The target was pyridoxamine 5'-phosphate oxidase from Streptomyces.

Target sequence: MLENDAFRILDRQECLRLLAEVPVGRVVYTQQALPAVLPVDFSLDGDASVLLHTSAGSDLVRAVDGVVVAFEADEFTAATRSGWSVIVTGRASVVTDAAEHERLSRTGPRSWTPVRDGVFVRIESELVTGREITGARTTR

Starting nanobody, numbered sequentially along the chain: EVQLVESGGGLVQAGGSLRLSCAASGSIANAKYVGWYRQAPGKQRVVVASILSSGLALYSNSVKGRFTISRDNAKNTVYLQMNSLKPEDTAVYYCWLVTPSDRDYWGQGTQVTVSS

Predicted complex (target, then binder):
């Protein structure tokens, strides 16, 4: 039997720290006037942005360049009914500068599957919001 | 191990063109990136252009629209076509290759001098 759940609103620094702990999130964007959600590998570039590594020819790249999108990551433990979620909202852009691409290639995200020949998409962390949920107790 | 040998440098008047070539001793087809750096007198070595295995080319802002990188995998050769050259393009140009394991290989460099 569940009693009251508790949650805590996370500040920006807590959100960014939690994002660094998971390798996968979801990009939420508009494609042809419809909502789209795509699971993606990601990393952070300091405190400033979320970085994705994807195929240069993908629909994602074409849909998000220059557009405001959302990015979400979370981690929940079913046994304790607890966890966190973080949403980053900001302008996305494709990295076209050779120097920036080289730097990111050494420090940036790695895909779950090999992408021999990808590009980076940067989502600026213009708005960062997050919640932590502390689990409910169960009774016999 | 990969050896890289540049050629095609020289002296050119501003507004002119040069084409650099880089011959590799091994296959470039599976390289993570191949490309060009340059080092101007008294400055750090900086990337100019790179080309991915897919053929996608990336450029520094200072050379976009003027320089074109290409590669010929059958000849294991990378090219840099440099048009509309400016005195600030004067530098030693280095061919550069990065493996999938992030190991770098460098050529010995070729001098490009652009006179005003």
């Amino acid at each position: 039997m569940l009693e009251n759940d508790a949650f805590r609103i996370l500040d920006r620094q807590e959100c960014l720290r939690l994002l660094a702990e998971v390798p996968v999130g979801r990009v939420v964007y508009t494609q042809q006037a419809l909502p789209a959600v795509l699971p993606v590998d990601f990393s952070l570039d300091g405190d400033a942005s979320v970085l994705l590594h994807t195929s240069a020819g993908s629909d994602l790249v074409r849909a998000v360049d220059g557009v405001v999108v959302a990015f979400e990551a979370d981690e929940f433990t079913a046994a304790t009914r607890s966890g966190w979620s973080v949403i980053v909202t900001g302008r996305a852009s494709v990295v076209t500068d050779a120097a920036e691409h080289e730097r990111l290639s050494r420090t940036g995200p790695r895909s779950w599957t090999p992408v021999r020949d990808g590009v980076f998409v940067r989502i600026e962390s213009e708005l960062v919001t997050g919640r932590e949920i502390t689990g409910a107790r169960t009774t016999r | 191990e990969v050896q890289l040998v540049e050629s095609g440098g020289g002296l050119v008047q501003a507004g002119g063109s040069l084409r650099l070539s880089c011959a590799a001793s091994g296959s470039i087809a599976n390289a993570k990136y191949v490309g060009w750096y340059r080092q101007a007198p008294g400055k750090q070595r900086v990337v100019v252009a790179s080309i991915l295995s897919s053929g996608l080319a990336l450029y520094s802002n200072s050379v976009k629209g003027r320089f074109t990188i290409s590669r010929d995998n059958a000849k294991n050769t990378v090219y840099l076509q440099m048009n509309s050259l400016k005195p600030e393009d004067t530098a030693v140009y280095y061919c550069w290759l990065v493996t999938p394991s992030d190991r770098d290989y460098w050529g010995q460099g070729t001098q490009v001098t652009v006179s005003s």

Every structure and binding outcome here came from computation, and none was measured.

## Mutant 1: D104W

We begin in the binder's CDR3, where D104 formed a salt bridge with R106 on a helix of the target. When D104W was introduced into the starting design, our first reference, predicted binding was greatly weakened.

The mutant could not be placed on the target with any confidence, so there were no new contacts to trust. The change had removed a charge and added a large aromatic ring, and this mutant alone could not say which mattered. D104 stayed.

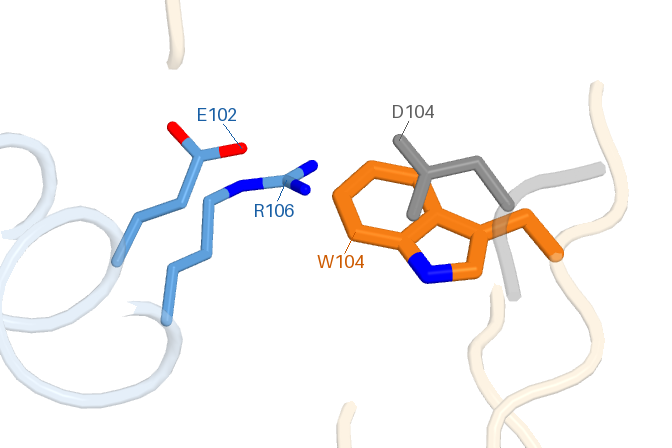
D104W near target E102 and R106, with the old side chain in gray, the new one in orange and the target's residues in blue. Throughout, dashed lines are the polar contacts of just the one model drawn; the discussion ignores those that don't recur across predictions.

## Mutant 2: D102G

In the same loop, the binder's D102 paired with target R110. Where D102G was made, the predicted affinity fell steeply, and the reference kept its aspartate.

Again, no reliable arrangement of the complex emerged. Glycine gave up the salt bridge and probably made CDR3 more flexible, and either could have contributed.

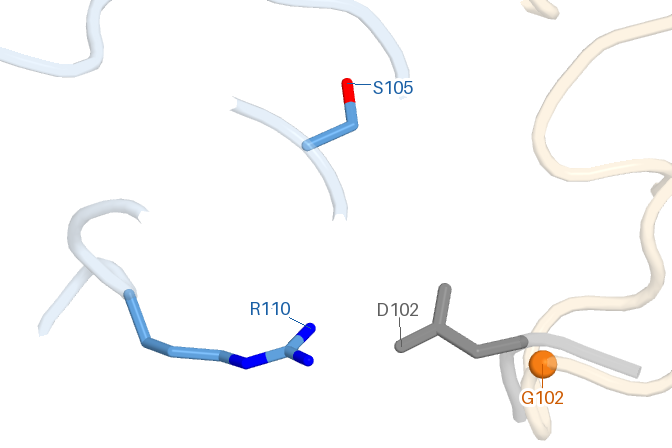
D102G laid onto the earlier design's pose, with target S105 and R110.

## Mutant 3: Y33L

Over in CDR1, the binder's Y33 rested against H101 of the target helix. With Y33L introduced, the computed verdict for binding was essentially no change.

The leucine lay against the neighboring target residue, E102, instead. Apparently the tyrosine ring supplied little that a smaller side chain could not replace. The change was not carried forward.

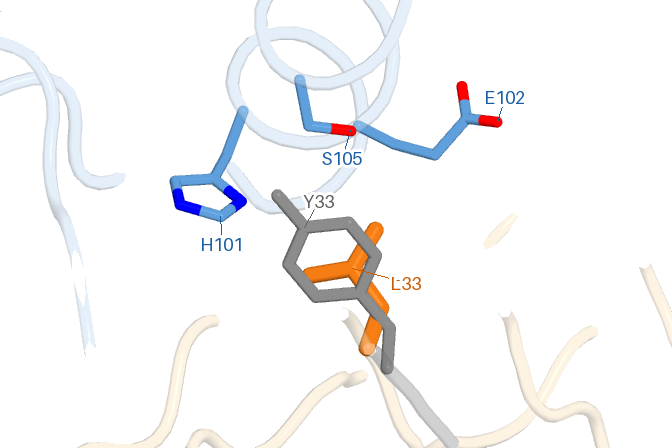
Y33L with target H101, E102 and S105.

## Mutant 4: L58Q

In CDR2, the binder's L58 leaned on A98 and H101 of that same helix. Against this target, L58Q made for a far worse predicted binder, and it was dropped.

How the mutant would sit on the target was left uncertain. Glutamine is close to leucine in size, but its amide needs water or hydrogen-bond partners. The likely reading was that this patch, an alanine methyl beside a histidine ring, preferred a nonpolar partner.

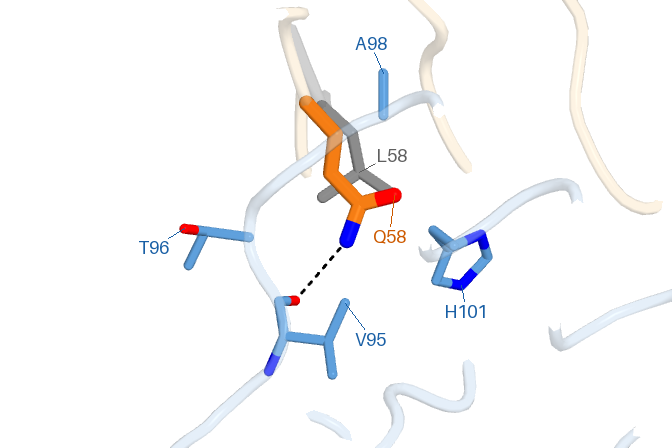
L58Q with target V95, T96, A98 and H101.

## Mutant 5: K32N

The binder's K32, in CDR1, held its positive charge close to another, that of target R110. The K32N mutant, with a neutral side chain there, was predicted to bind much less tightly than the reference.

It had no convincing binding mode. You might have expected that removing a repulsion would help, and the contacts did not explain the loss. A nearby like charge was evidently a poor guide to whether a residue could be spared. K32 stayed.

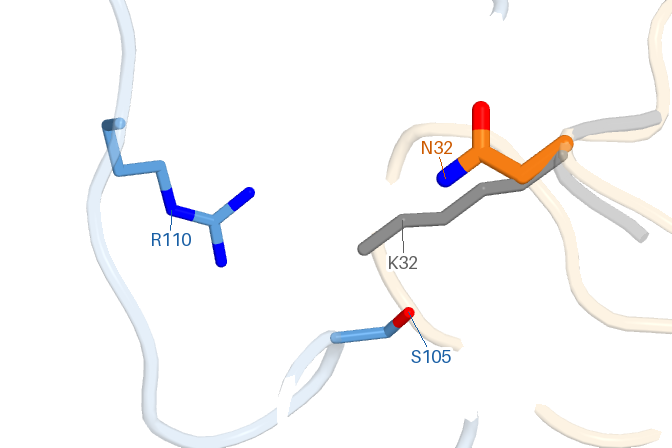
K32N laid onto the earlier design's pose, with target S105 and R110.

## Mutant 6: Y33R

Back at binder position 33, the tyrosine still lay against target H101. With Y33R on the binder, predicted binding went far up relative to the reference.

The arginine lay along target E102 and formed a salt bridge with it, and the binder's framework residue V47 also came into contact with E102. Leucine had reached that glutamate without any benefit, so the charge pairing was the likely source of the gain. It seemed to outweigh the cost of bringing the arginine near target R106. Y33R became the reference.

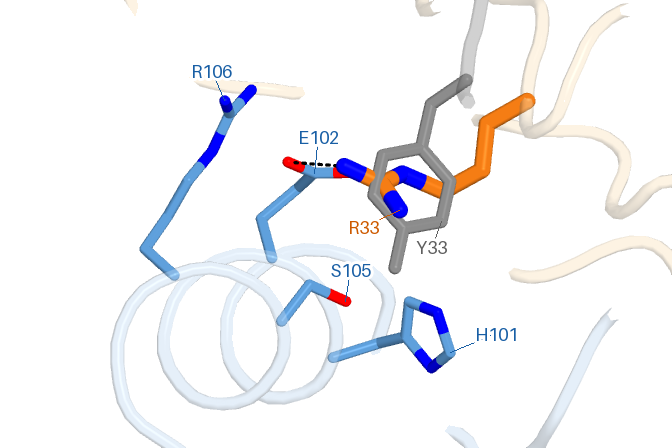
Y33R with target H101, E102, S105 and R106.

## Mutant 7: L58F

In this new reference, the binder's L58 touched target T96, A98 and H101. When L58F was introduced, predicted binding was left essentially unchanged.

The phenylalanine touched the same residues, which fitted a preference for nonpolar side chains here. Elsewhere, the binder's R33 and V47 lost their packing against target E102, and its L52 came away from target H101. Those losses may have offset anything the ring offered. The reference kept its leucine.

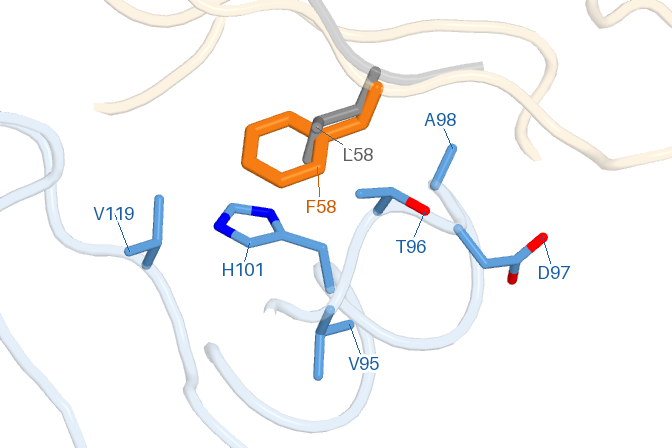
L58F with target V95, T96, D97, A98, H101 and V119.

## Mutant 8: N30S

The binder's N30, in CDR1, had no lasting contact with the target. Where N30S was made, the modelled affinity was preserved.

Serine found no partner either. The binder's R33 lost its packing against target E102, at no evident cost. Exchanging small polar residues outside the contact surface probably mattered little, and the change was not kept.

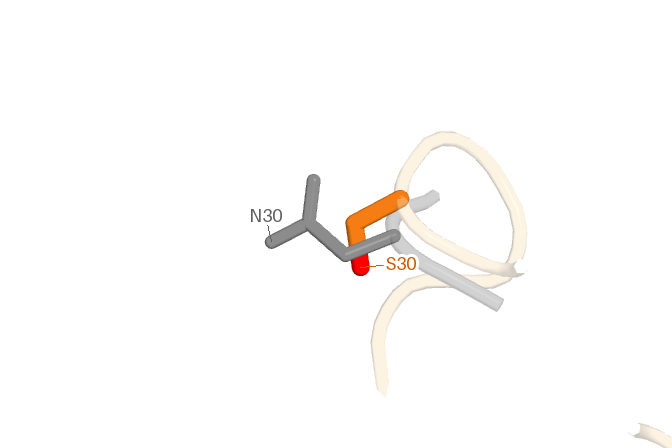
N30S, with no target residue close enough to be drawn.

## Mutant 9: L52I

In CDR2, the binder's L52 sat against target H101. With L52I introduced, the verdict for predicted binding was no real change.

Isoleucine met the same histidine. The two side chains share their size and nonpolar character, and this contact seemed indifferent to where they branched. L52 remained in the reference.

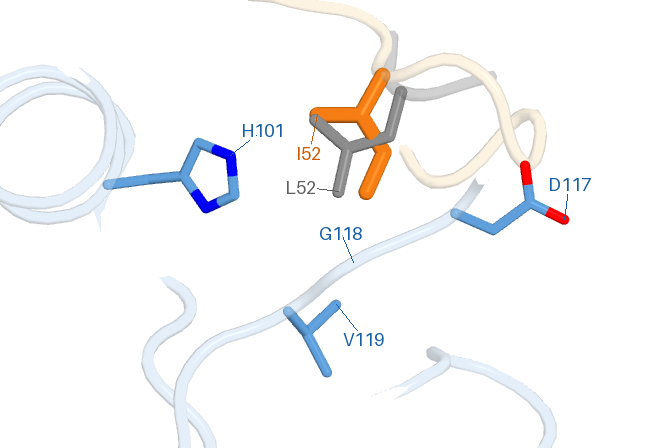
L52I with target H101, D117, G118 and V119.

## Mutant 10: D104L

We return to the binder's D104, which still formed its salt bridge with target R106. D104L made for a much worse binder in the predictions, and it was set aside.

As with tryptophan, the complex could not be modelled with confidence. Both replacements had removed the charge and put a sizeable hydrophobic group next to a charged stretch of helix. That mismatch was a plausible cause, though these mutants could not separate it from the loss of the salt bridge.

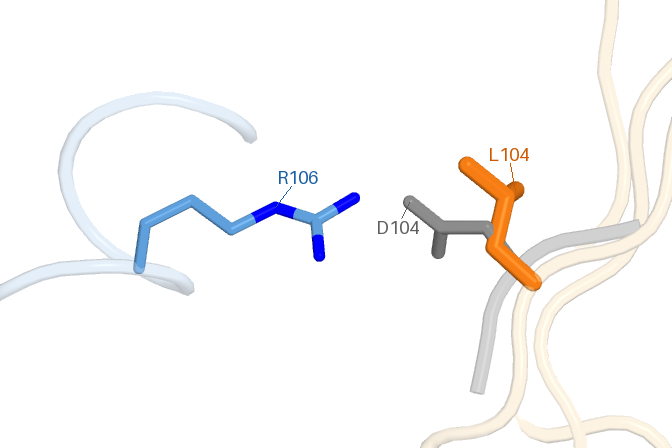
D104L laid onto the earlier design's pose, with target R106.

## Mutant 11: S53G

The binder's S53, in CDR2, lay against D117 in a loop of the target. The S53G mutant was predicted to bind about as tightly as the reference.

Glycine only grazed D117, which suggested that the serine side chain had been contributing little. The reference stayed as it was.

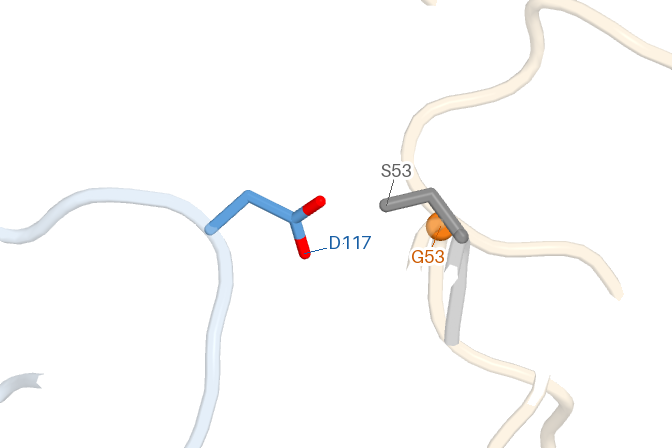
S53G with target D117.

## Mutant 12: L56F

Further along CDR2, the binder's L56 made only glancing contact with V119, on a strand of the target. With L56F on the binder, computed binding went up compared with the reference.

The phenylalanine settled against target A56, V94, T96 and V119, and the binder's Y59 gained a backbone-to-backbone hydrogen bond with target T96. The broader ring probably covered a largely nonpolar patch that leucine could hardly reach, and it may have steadied the nearby backbone too. The reference was now Y33R/L56F.

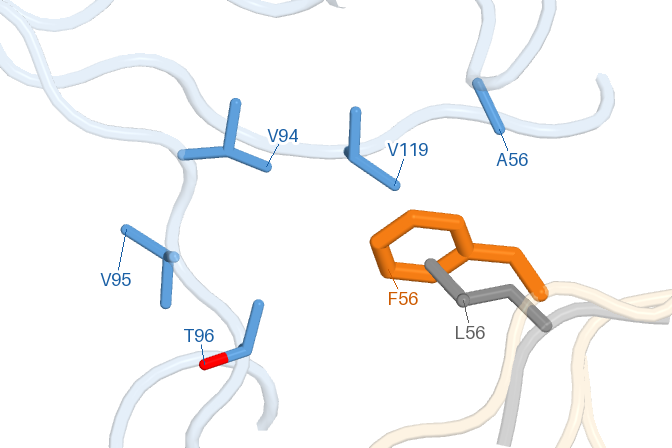
L56F with target A56, V94, V95, T96 and V119.

## Mutant 13: F56R

The next change replaced that same binder residue, F56, which spanned target A56, V94, T96 and V119. When F56R was introduced into the reference, predicted binding was weakened.

Arginine kept only the contact with V119, and the backbone hydrogen bond between binder Y59 and target T96 disappeared. Taken with the leucine result, this suggested that the patch favored a broad hydrophobic face, which a long, flexible, charged side chain could not supply. F56 stayed.

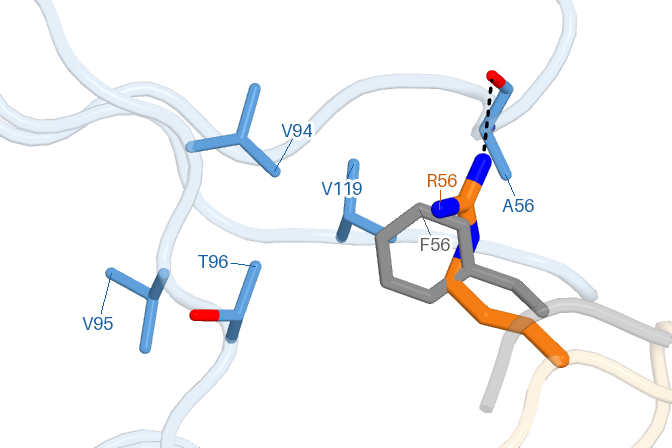
F56R with target A56, V94, V95, T96 and V119.

## Mutant 14: D104S

In CDR3, the binder's D104 was still paired with target R106. Where D104S was made, the predicted affinity held about level.

Serine made no stable contact with the target, so the salt bridge was dispensable, at least in this reference. The binder's R33 also no longer sat close to the like charge of R106, which may have compensated. In hindsight, tryptophan and leucine probably suffered from their hydrophobic bulk, although they had been tried in earlier references. D104S was not carried forward.

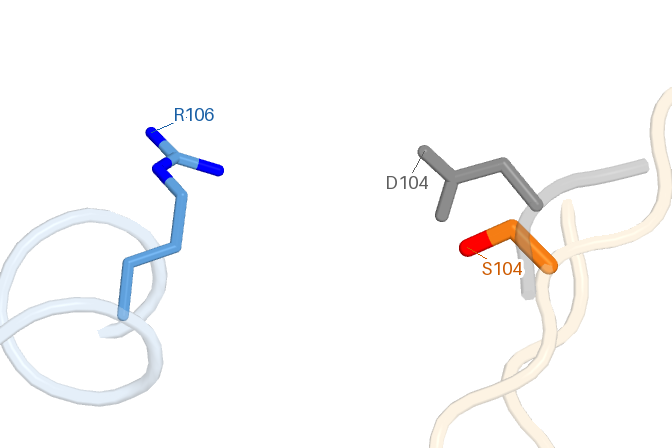
D104S with target R106.

## Mutant 15: L58F alongside F56

In the Y33R/L56F reference, the binder's L58 touched target T96, D97, A98 and H101. With L58F introduced here, the computed verdict for binding was improvement.

The ring kept T96, A98 and H101 and traded D97 for the nonpolar V95. The gain came even though binder S54 lost its packing against target D117, and binder N61 lost a backbone hydrogen bond to target D97.

Recall that this very change had been neutral before. The two backgrounds differed only by L56F, so the benefit appeared to depend on F56, perhaps because it seated CDR2 where the second ring could reach V95. L58F joined the reference.

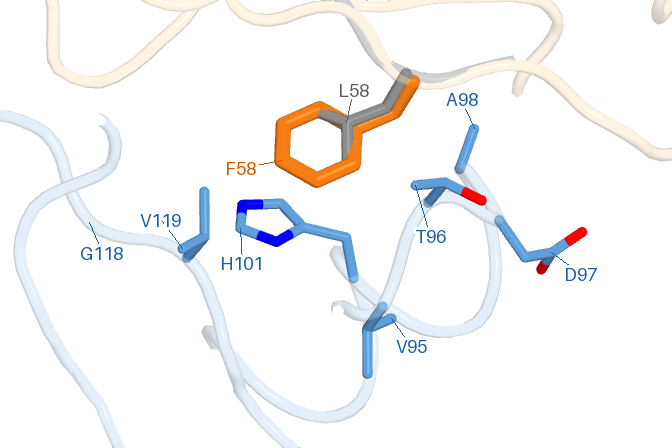
L58F with target V95, T96, D97, A98, H101, G118 and V119.

## Mutant 16: N30S alongside F56 and F58

The binder's N30 still had no regular partner on the target. In this background, the N30S mutant was predicted to bind about as tightly as the reference.

Serine again stayed out of steady contact, so the changes in CDR2 had apparently given this CDR1 position no new role. N30 was kept.

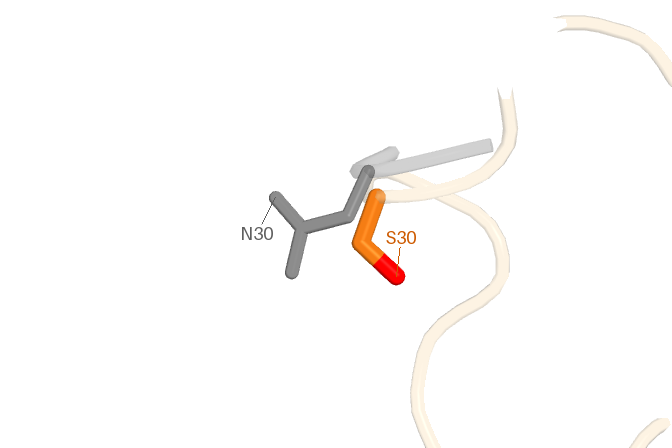
N30S, with no target residue near enough to appear.

## What this target wanted

The best design overall was Y33R/L56F/L58F, with a confidently modelled interface and predicted binding far better than at the start.

Its sequence: EVQLVESGGGLVQAGGSLRLSCAASGSIANAKRVGWYRQAPGKQRVVVASILSSGFAFYSNSVKGRFTISRDNAKNTVYLQMNSLKPEDTAVYYCWLVTPSDRDYWGQGTQVTVSS

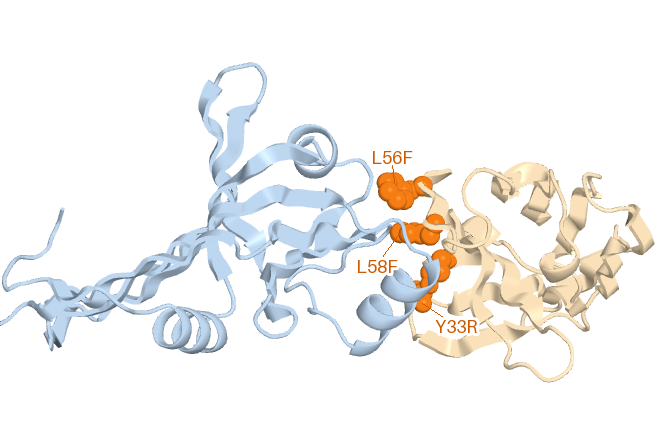
The whole final complex, with the target in pale blue, the binder in pale orange and the side chains changed by Y33R/L56F/L58F as orange spheres.

So what did the predictions favor? At the target helix, they favored arginine at binder position 33, paired with target E102, and this was the largest single gain. Around it, binder W96 lay against E102, and binder V47 against target A98 and A99, though neither position was varied.

In CDR2, they favored aromatic, nonpolar side chains at binder positions 56 and 58. F56 covered target A56, V94, T96 and V119, while F58 covered V95, T96, A98 and H101 and helped only once F56 was present. Beside them, the backbone of binder Y59 hydrogen-bonded to target T96 and A98. Binder residues 52 to 54 held target D117 through packing and hydrogen bonds, with isoleucine tolerated at 52 and glycine at 53. At binder position 104, opposite target R106, a small polar residue sufficed, either aspartate or serine.

The predictions disfavored hydrophobic bulk at binder position 104, glutamine at 58 and arginine at 56. They also favored leaving the binder's K32 and D102 alone. Neither was among the final design's contacts, but the one replacement tried at each sharply weakened the starting design's predicted binding.